User: The target is the bacterial sulfur reduction protein DsrE: MNESTAICRRILVLARNEPEEAMRVAAGLTIIGHELELVFMHRPLTEDEAESEHAELLELCEIVPKTTVEGMREHFTLLDSQALAALISESERVISL

The starting design is a 93-residue minibinder: SRRLRRLLRQLIEVYRKFKDLLFDGNPLEASEAEFEEVEDDFRELLRRIDRLIRNGTESERKVAAVLRDYAREIRRQFRRAVREVREAIRRSQ

A model of the two together, with the target as the first chain:
Amino acid sequence: MNESTAICRRILVLARNEPEEAMRVAAGLTIIGHELELVFMHRPLTEDEAESEHAELLELCEIVPKTTVEGMREHFTLLDSQALAALISESERVISL
Amino acid sequence: SRRLRRLLRQLIEVYRKFKDLLFDGNPLEASEAEFEEVEDDFRELLRRIDRLIRNGTESERKVAAVLRDYAREIRRQFRRAVREVREAIRRSQ
Repeated sequence: MNESTAICRRILVLARNEPEEAMRVAAGLTIIGHELELVFMHRPLTEDEAESEHAELLELCEIVPKTTVEGMREHFTLLDSQALAALISESERVISL
Repeated sequence: SRRLRRLLRQLIEVYRKFKDLLFDGNPLEASEAEFEEVEDDFRELLRRIDRLIRNGTESERKVAAVLRDYAREIRRQFRRAVREVREAIRRSQ
């Protein structure tokens, strides 16, 4: 058994290249009791991604994403590089997708 | 959806029982009745998820299918952990 599965951890998911998979992973980690931050990076979500079942599951899990993408500032808190670096340093685990 | 939220809470609760029994507690002290209770909880959860997949709105069906994948994966992890405990008990005899 994995000891990290048995312990609540602060985990940061960076959605760089695979935002639907990042949303799915973030929801799964929340379901098993981890504290989750999710950050959308690189580009805005497509309409299909934003309306996906994975995005709906995020809402059900009460995950409130953040972003480094200016075009998404209307929907999510925008992080500058200093805020992102702080979030990374505060996290026990970082997963980049 | 109230139905999806109920299923999500049930999944979280079943996982919590699994975690309490096999991670947070002493699994070598767990009884077969306790293992069966958690297995029964997974079965009931999956039955309810399957009903929503059959009878829900299009949106509910899609999200319920994702929940089913999680429930199945977590149940596989549970069954693997129980096998390991049973083997450990057998070796200690």

Where does it sit on the target?

Reply: Binder helix 1 lies against the target's nonpolar I31, I32, L60 and C61 and reaches T5 and A6. Binder helix 3 meets target R24, G28, I31, E53, H54, E56 and L57. All structures and binding changes here are computed predictions, not laboratory measurements. Each design is compared with the baseline, the best design so far.

User: How does V to Q at position 66 change affinity for the target?

Reply: It is predicted to lower it. In helix 3, V66 rests against target E53 and H54. Glutamine keeps both, reaches target L57, and hydrogen bonds to H54 and the E53 backbone. Those bonds may not repay the cost of taking a polar amide out of water. The starting design remains the baseline.

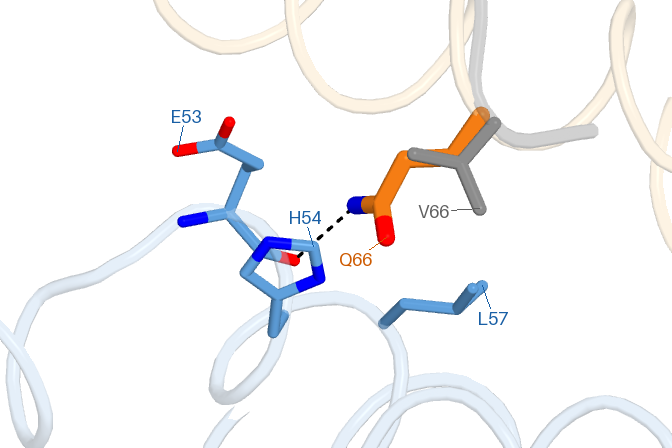
V to Q at position 66, with the old side chain gray, the new one orange, and target E53, H54 and L57 blue. Only one of the repeated predictions is pictured each time, with dashes for its possible hydrogen bonds; the discussion ignores those that don't recur across predictions.

User: Does V to N at position 63, with V to Q at position 66, bring stronger binding?

Reply: No, predicted binding weakens greatly. The two valines cover target E53, H54, E56 and L57, and the variant cannot be placed reliably. Losing nonpolar surface is a plausible cause. This fares worse than Q66 alone, suggesting that N63 adds harm.

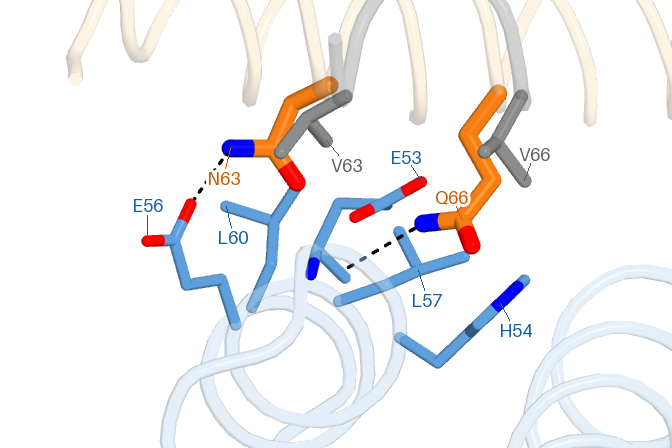
V to N at position 63 and V to Q at position 66, near target E53, H54, E56 and L57.

User: Choose one label for L to Q at position 11 with Y to M at position 15: beneficial, detrimental or neutral.

Reply: Detrimental, and severely so in the prediction. In helix 1, L11 touches target I31 and Y15 touches target I32. No dependable arrangement emerges for their replacements. Glutamine may suit this greasy patch poorly, but the edits cannot be judged separately.

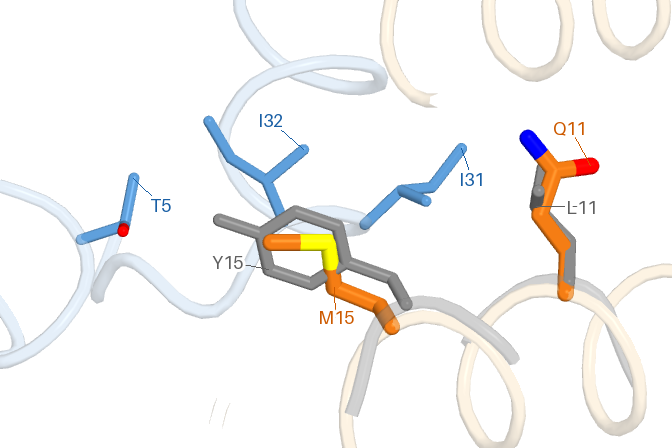
L to Q at position 11 and Y to M at position 15, near target T5, I31 and I32.

User: Where does L to Q at position 67 stand relative to the baseline?

Reply: Far behind in predicted binding. Both side chains only graze target L57. Elsewhere, binder R5 gains target L60 and binder F23 loses target A6, which hardly explains the drop. Leucine may help hold the binder's own helices together.

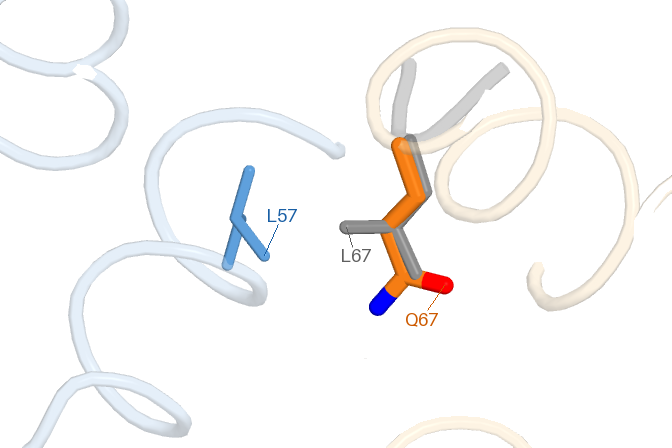
L to Q at position 67, beside target L57.

User: Does V to Y at position 63 make a weaker or stronger partner?

Reply: A much weaker one, the prediction suggests. V63 nestles among target E53, E56 and L57. With tyrosine the binder's placement is uncertain, perhaps because the ring is too large for that space.

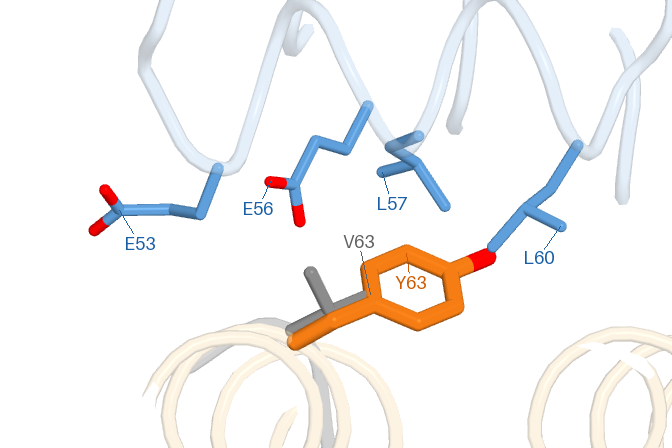
V to Y at position 63, among target E53, E56, L57 and L60.

User: How does V to L at position 66 change affinity?

Reply: It is predicted to raise it. Leucine keeps valine's contacts with target E53 and H54 and extends to L57. Glutamine reaches L57 too, so the benefit probably comes from making that reach with a nonpolar side chain. L66 joins the baseline.

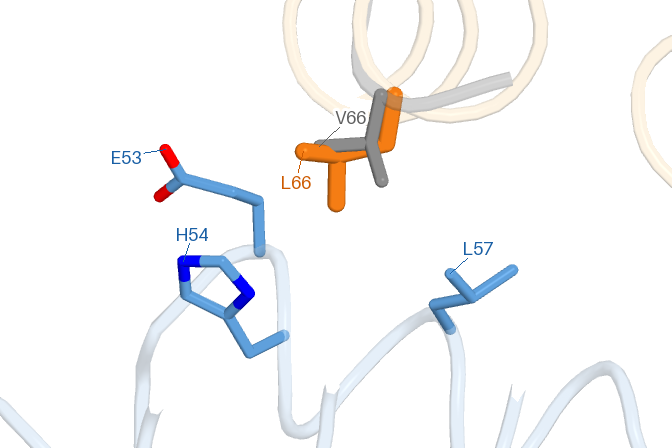
V to L at position 66, beside target E53, H54 and L57.

User: Does Y to S at position 15, with Y to H at position 70, improve on that baseline?

Reply: Yes, stronger binding is predicted. S15 gives up tyrosine's contact with target I32 and just brushes I31. Y70 hydrogen bonds to the target's R24 backbone and touches G28, I31 and L57, whereas H70 simply rests on R24 and I31. Binder L67 now meets target L57, and binder I74 meets target I32. Smaller side chains may let helix 3 settle closer, though neither edit can be credited alone. Both are carried forward.

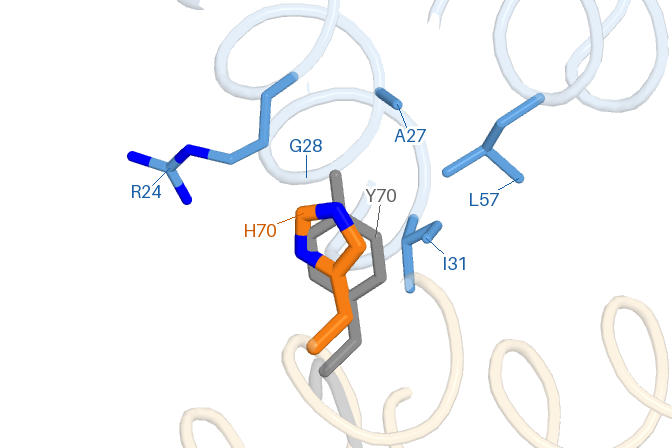
Y to H at position 70, near target R24, G28, I31 and L57.

User: Is K to R at position 19 beneficial, detrimental or neutral?

Reply: Neutral, as computed. K19, in helix 1, skims target I32. Arginine hydrogen bonds to that residue's backbone and touches target I7, yet these additions bring no clear gain. The baseline keeps K19.

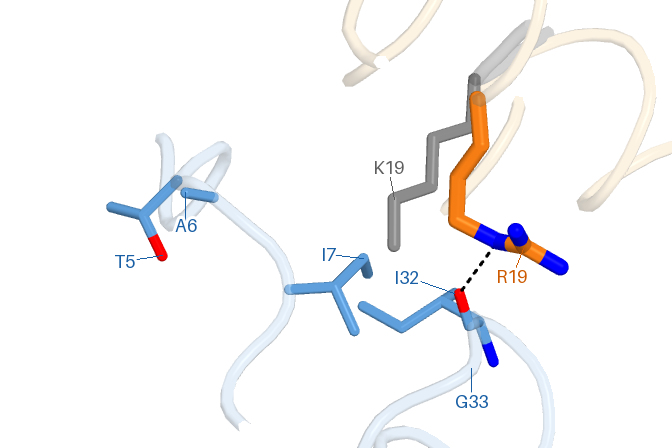
K to R at position 19, near target I7, I32 and G33.

User: Where does a design with L to I at position 8 and S to D at position 59 stand?

Reply: Behind the baseline in modelled binding. In helix 1, L8 touches target I31, L60 and C61, while I8 touches L57 and L60. In helix 3, D59 loses serine's hydrogen bond to target E56, and binder L67 leaves target L57. Repulsion between D59 and E56 is plausible, but either edit could be responsible.

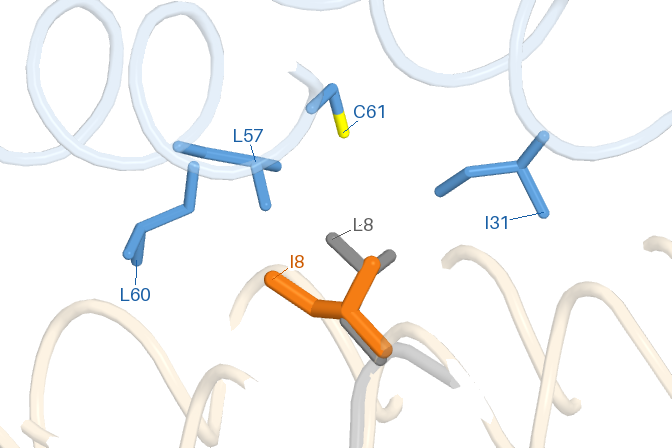
L to I at position 8, among target I31, L57, L60 and C61.

User: Does L to Y at position 8, with I to V at position 12, make a weaker or stronger partner?

Reply: Neither, going by the prediction. Y8 retains target I31, L60 and C61, and V12 still touches I31. Binder R5 takes over from binder L4 against target L60. This stretch of helix 1 seems to tolerate size changes. The baseline stays.

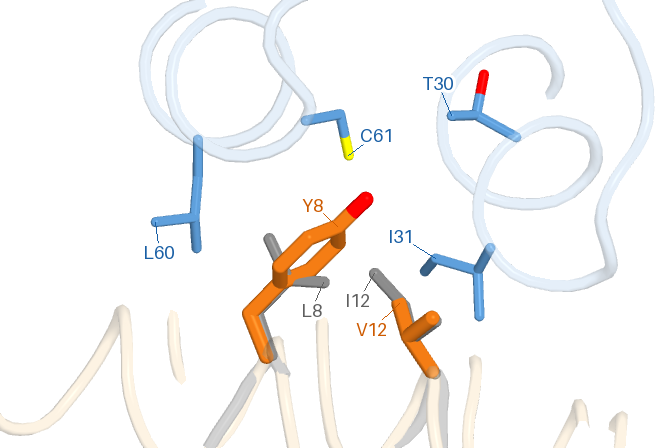
L to Y at position 8 and I to V at position 12, near target I31, L60 and C61.

User: How do R to T at position 5 and F to D at position 23 change affinity?

Reply: They are expected to leave it about the same. Position 5 only grazes target L60 either way, and position 23 has no consistent target contact in the baseline or the variant. Binder D24 picks up target I7 without evident benefit. Neither edit is kept.

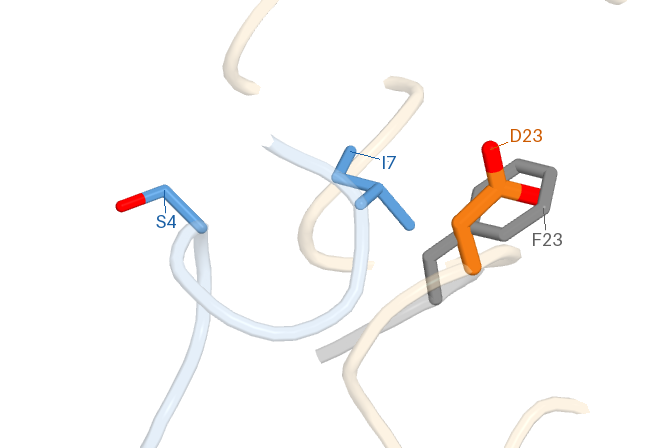
F to D at position 23, near target S4 and I7.

User: Does S to Y at position 59 bring stronger binding?

Reply: No, predicted binding weakens. Tyrosine leans on target E56 instead of hydrogen bonding to it, and binder K62 loses target E53. Serine's short reach probably places its hydroxyl better for this acidic edge.

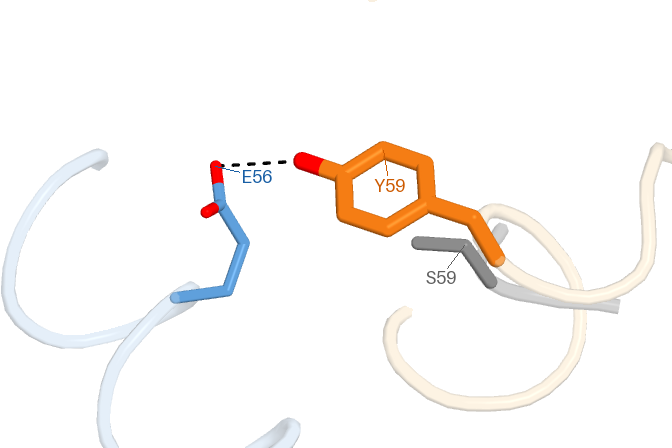
S to Y at position 59, beside target E56.

User: Which label fits L to K at position 11 with L to Y at position 66: beneficial, detrimental or neutral?

Reply: Detrimental, by a large predicted margin. L11 covers target I31, and L66 covers target E53, H54 and L57. The variant's contacts are too uncertain to read. A charge against I31, a bulky ring at 66, or both could be at fault.

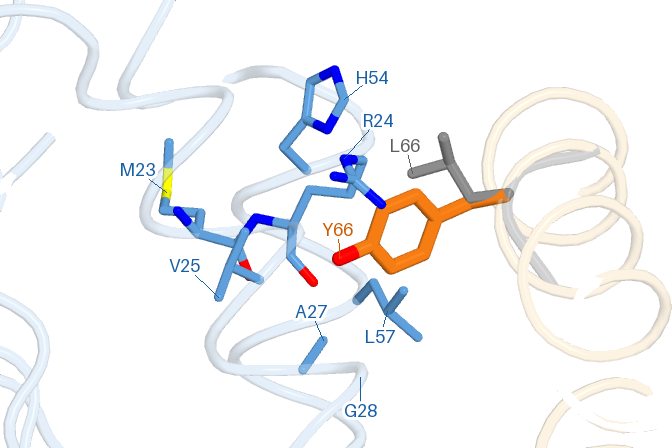
L to Y at position 66, laid onto the baseline's pose near target R24, H54 and L57.

User: Where does L to E at position 8 stand against the baseline?

Reply: Behind it, in the prediction. Glutamate holds on to target L60 and C61 but loses I31. A negative charge on this nonpolar patch is the likely cost, since it gives up water without finding a partner.

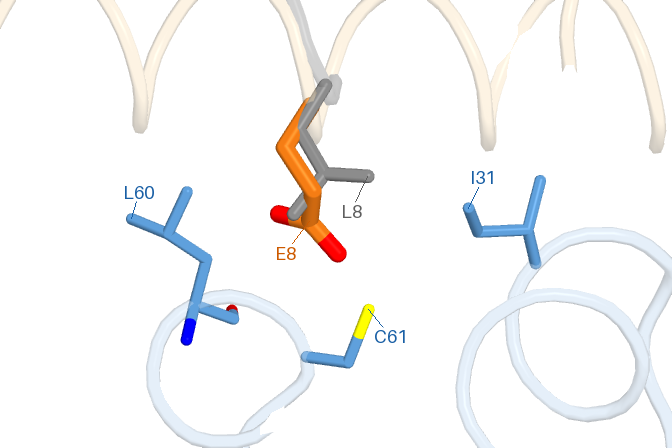
L to E at position 8, beside target I31, L60 and C61.

User: Is the design with V in place of L at position 8 a weaker or stronger partner?

Reply: Apparently neither, as predicted binding is about level. Valine also keeps target L60 and C61 and loses I31, which points to charge as glutamate's problem. Elsewhere, binder V63 and L67 leave target L57 and binder H70 leaves target I31, while binder R5 gains target L60 and binder L66 gains target R24. L8 stays.

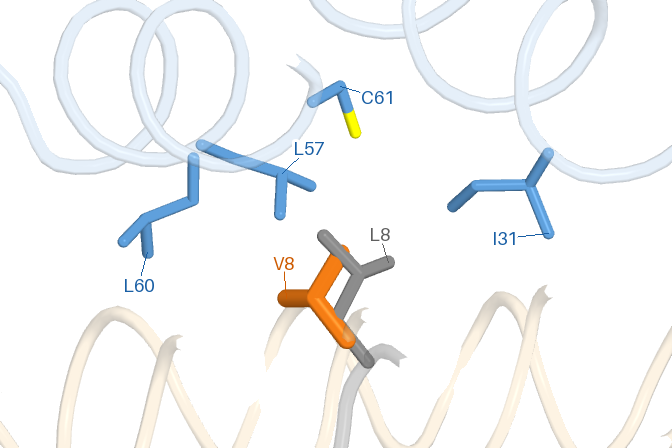
L to V at position 8, among target I31, L57, L60 and C61.

User: How does I to K at position 12 change affinity?

Reply: Predicted affinity is essentially unchanged. Lysine touches target I31 as isoleucine does, perhaps using its carbon chain while its charged tip stays in water. The baseline keeps I12.

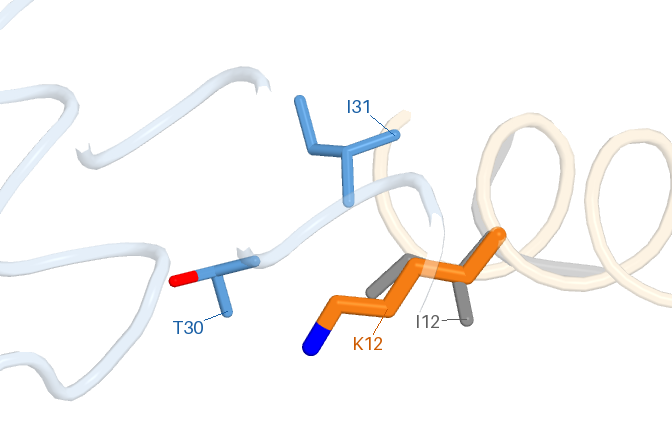
I to K at position 12, beside target T30 and I31.

User: Does L to Y at position 66, on its own, bring stronger binding?

Reply: No, predicted binding weakens sharply. Tyrosine keeps target E53, H54 and L57, adds R24 and hydrogen bonds to H54. However, binder S59, K62 and V63 lose their respective contacts with target E56, E53 and L57. The ring seems to pry that end of helix 3 away. It could also account for the drop seen alongside K11, leaving lysine's own effect unknown.

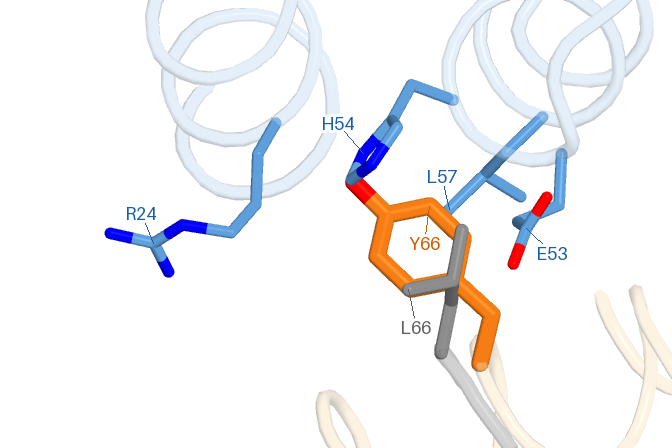
L to Y at position 66, among target R24, E53, H54 and L57.

User: Which design is best overall?

Reply: The one with Y to S at position 15, V to L at position 66 and Y to H at position 70. It has a confidently modelled interface and is predicted to bind far better than the start: SRRLRRLLRQLIEVSRKFKDLLFDGNPLEASEAEFEEVEDDFRELLRRIDRLIRNGTESERKVAALLRDHAREIRRQFRRAVREVREAIRRSQ

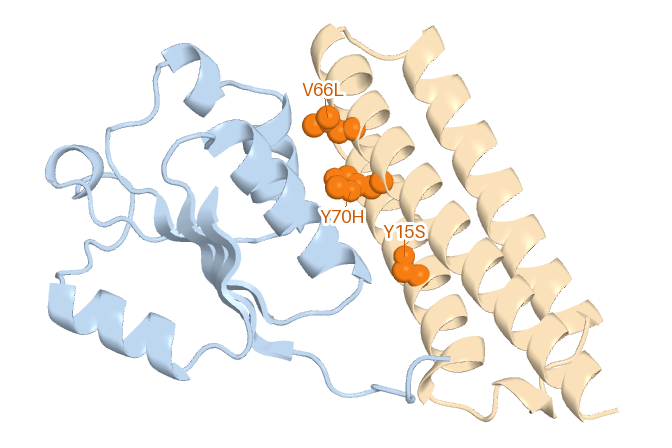
The final complex, with the target pale blue, the binder pale orange, and side chains that differ from the start as orange spheres.

User: What does this target want from a binder?

Reply: The predictions favor a mostly nonpolar face across two helices. In helix 1, binder L4, L8, L11 and I12 cover target I31, L60 and C61. Position 8 accepts uncharged side chains of different sizes, and position 12 tolerates even lysine.

Helix 3 appears more demanding. The predictions favor serine at 59 to hydrogen bond with target E56, with K62 against target E53, and compact valine at 63 and leucines at 66 and 67 around target L57. Histidine at 70, against target R24 and I31, is favored together with serine at 15, in an arrangement that brings binder I74 onto target I32.

They argue against tyrosine at 59, 63 or 66, polar amides at 66, 67 and probably 63, and glutamate at 8. Fitting size and polarity to the site appears to matter more than adding contacts or hydrogen bonds.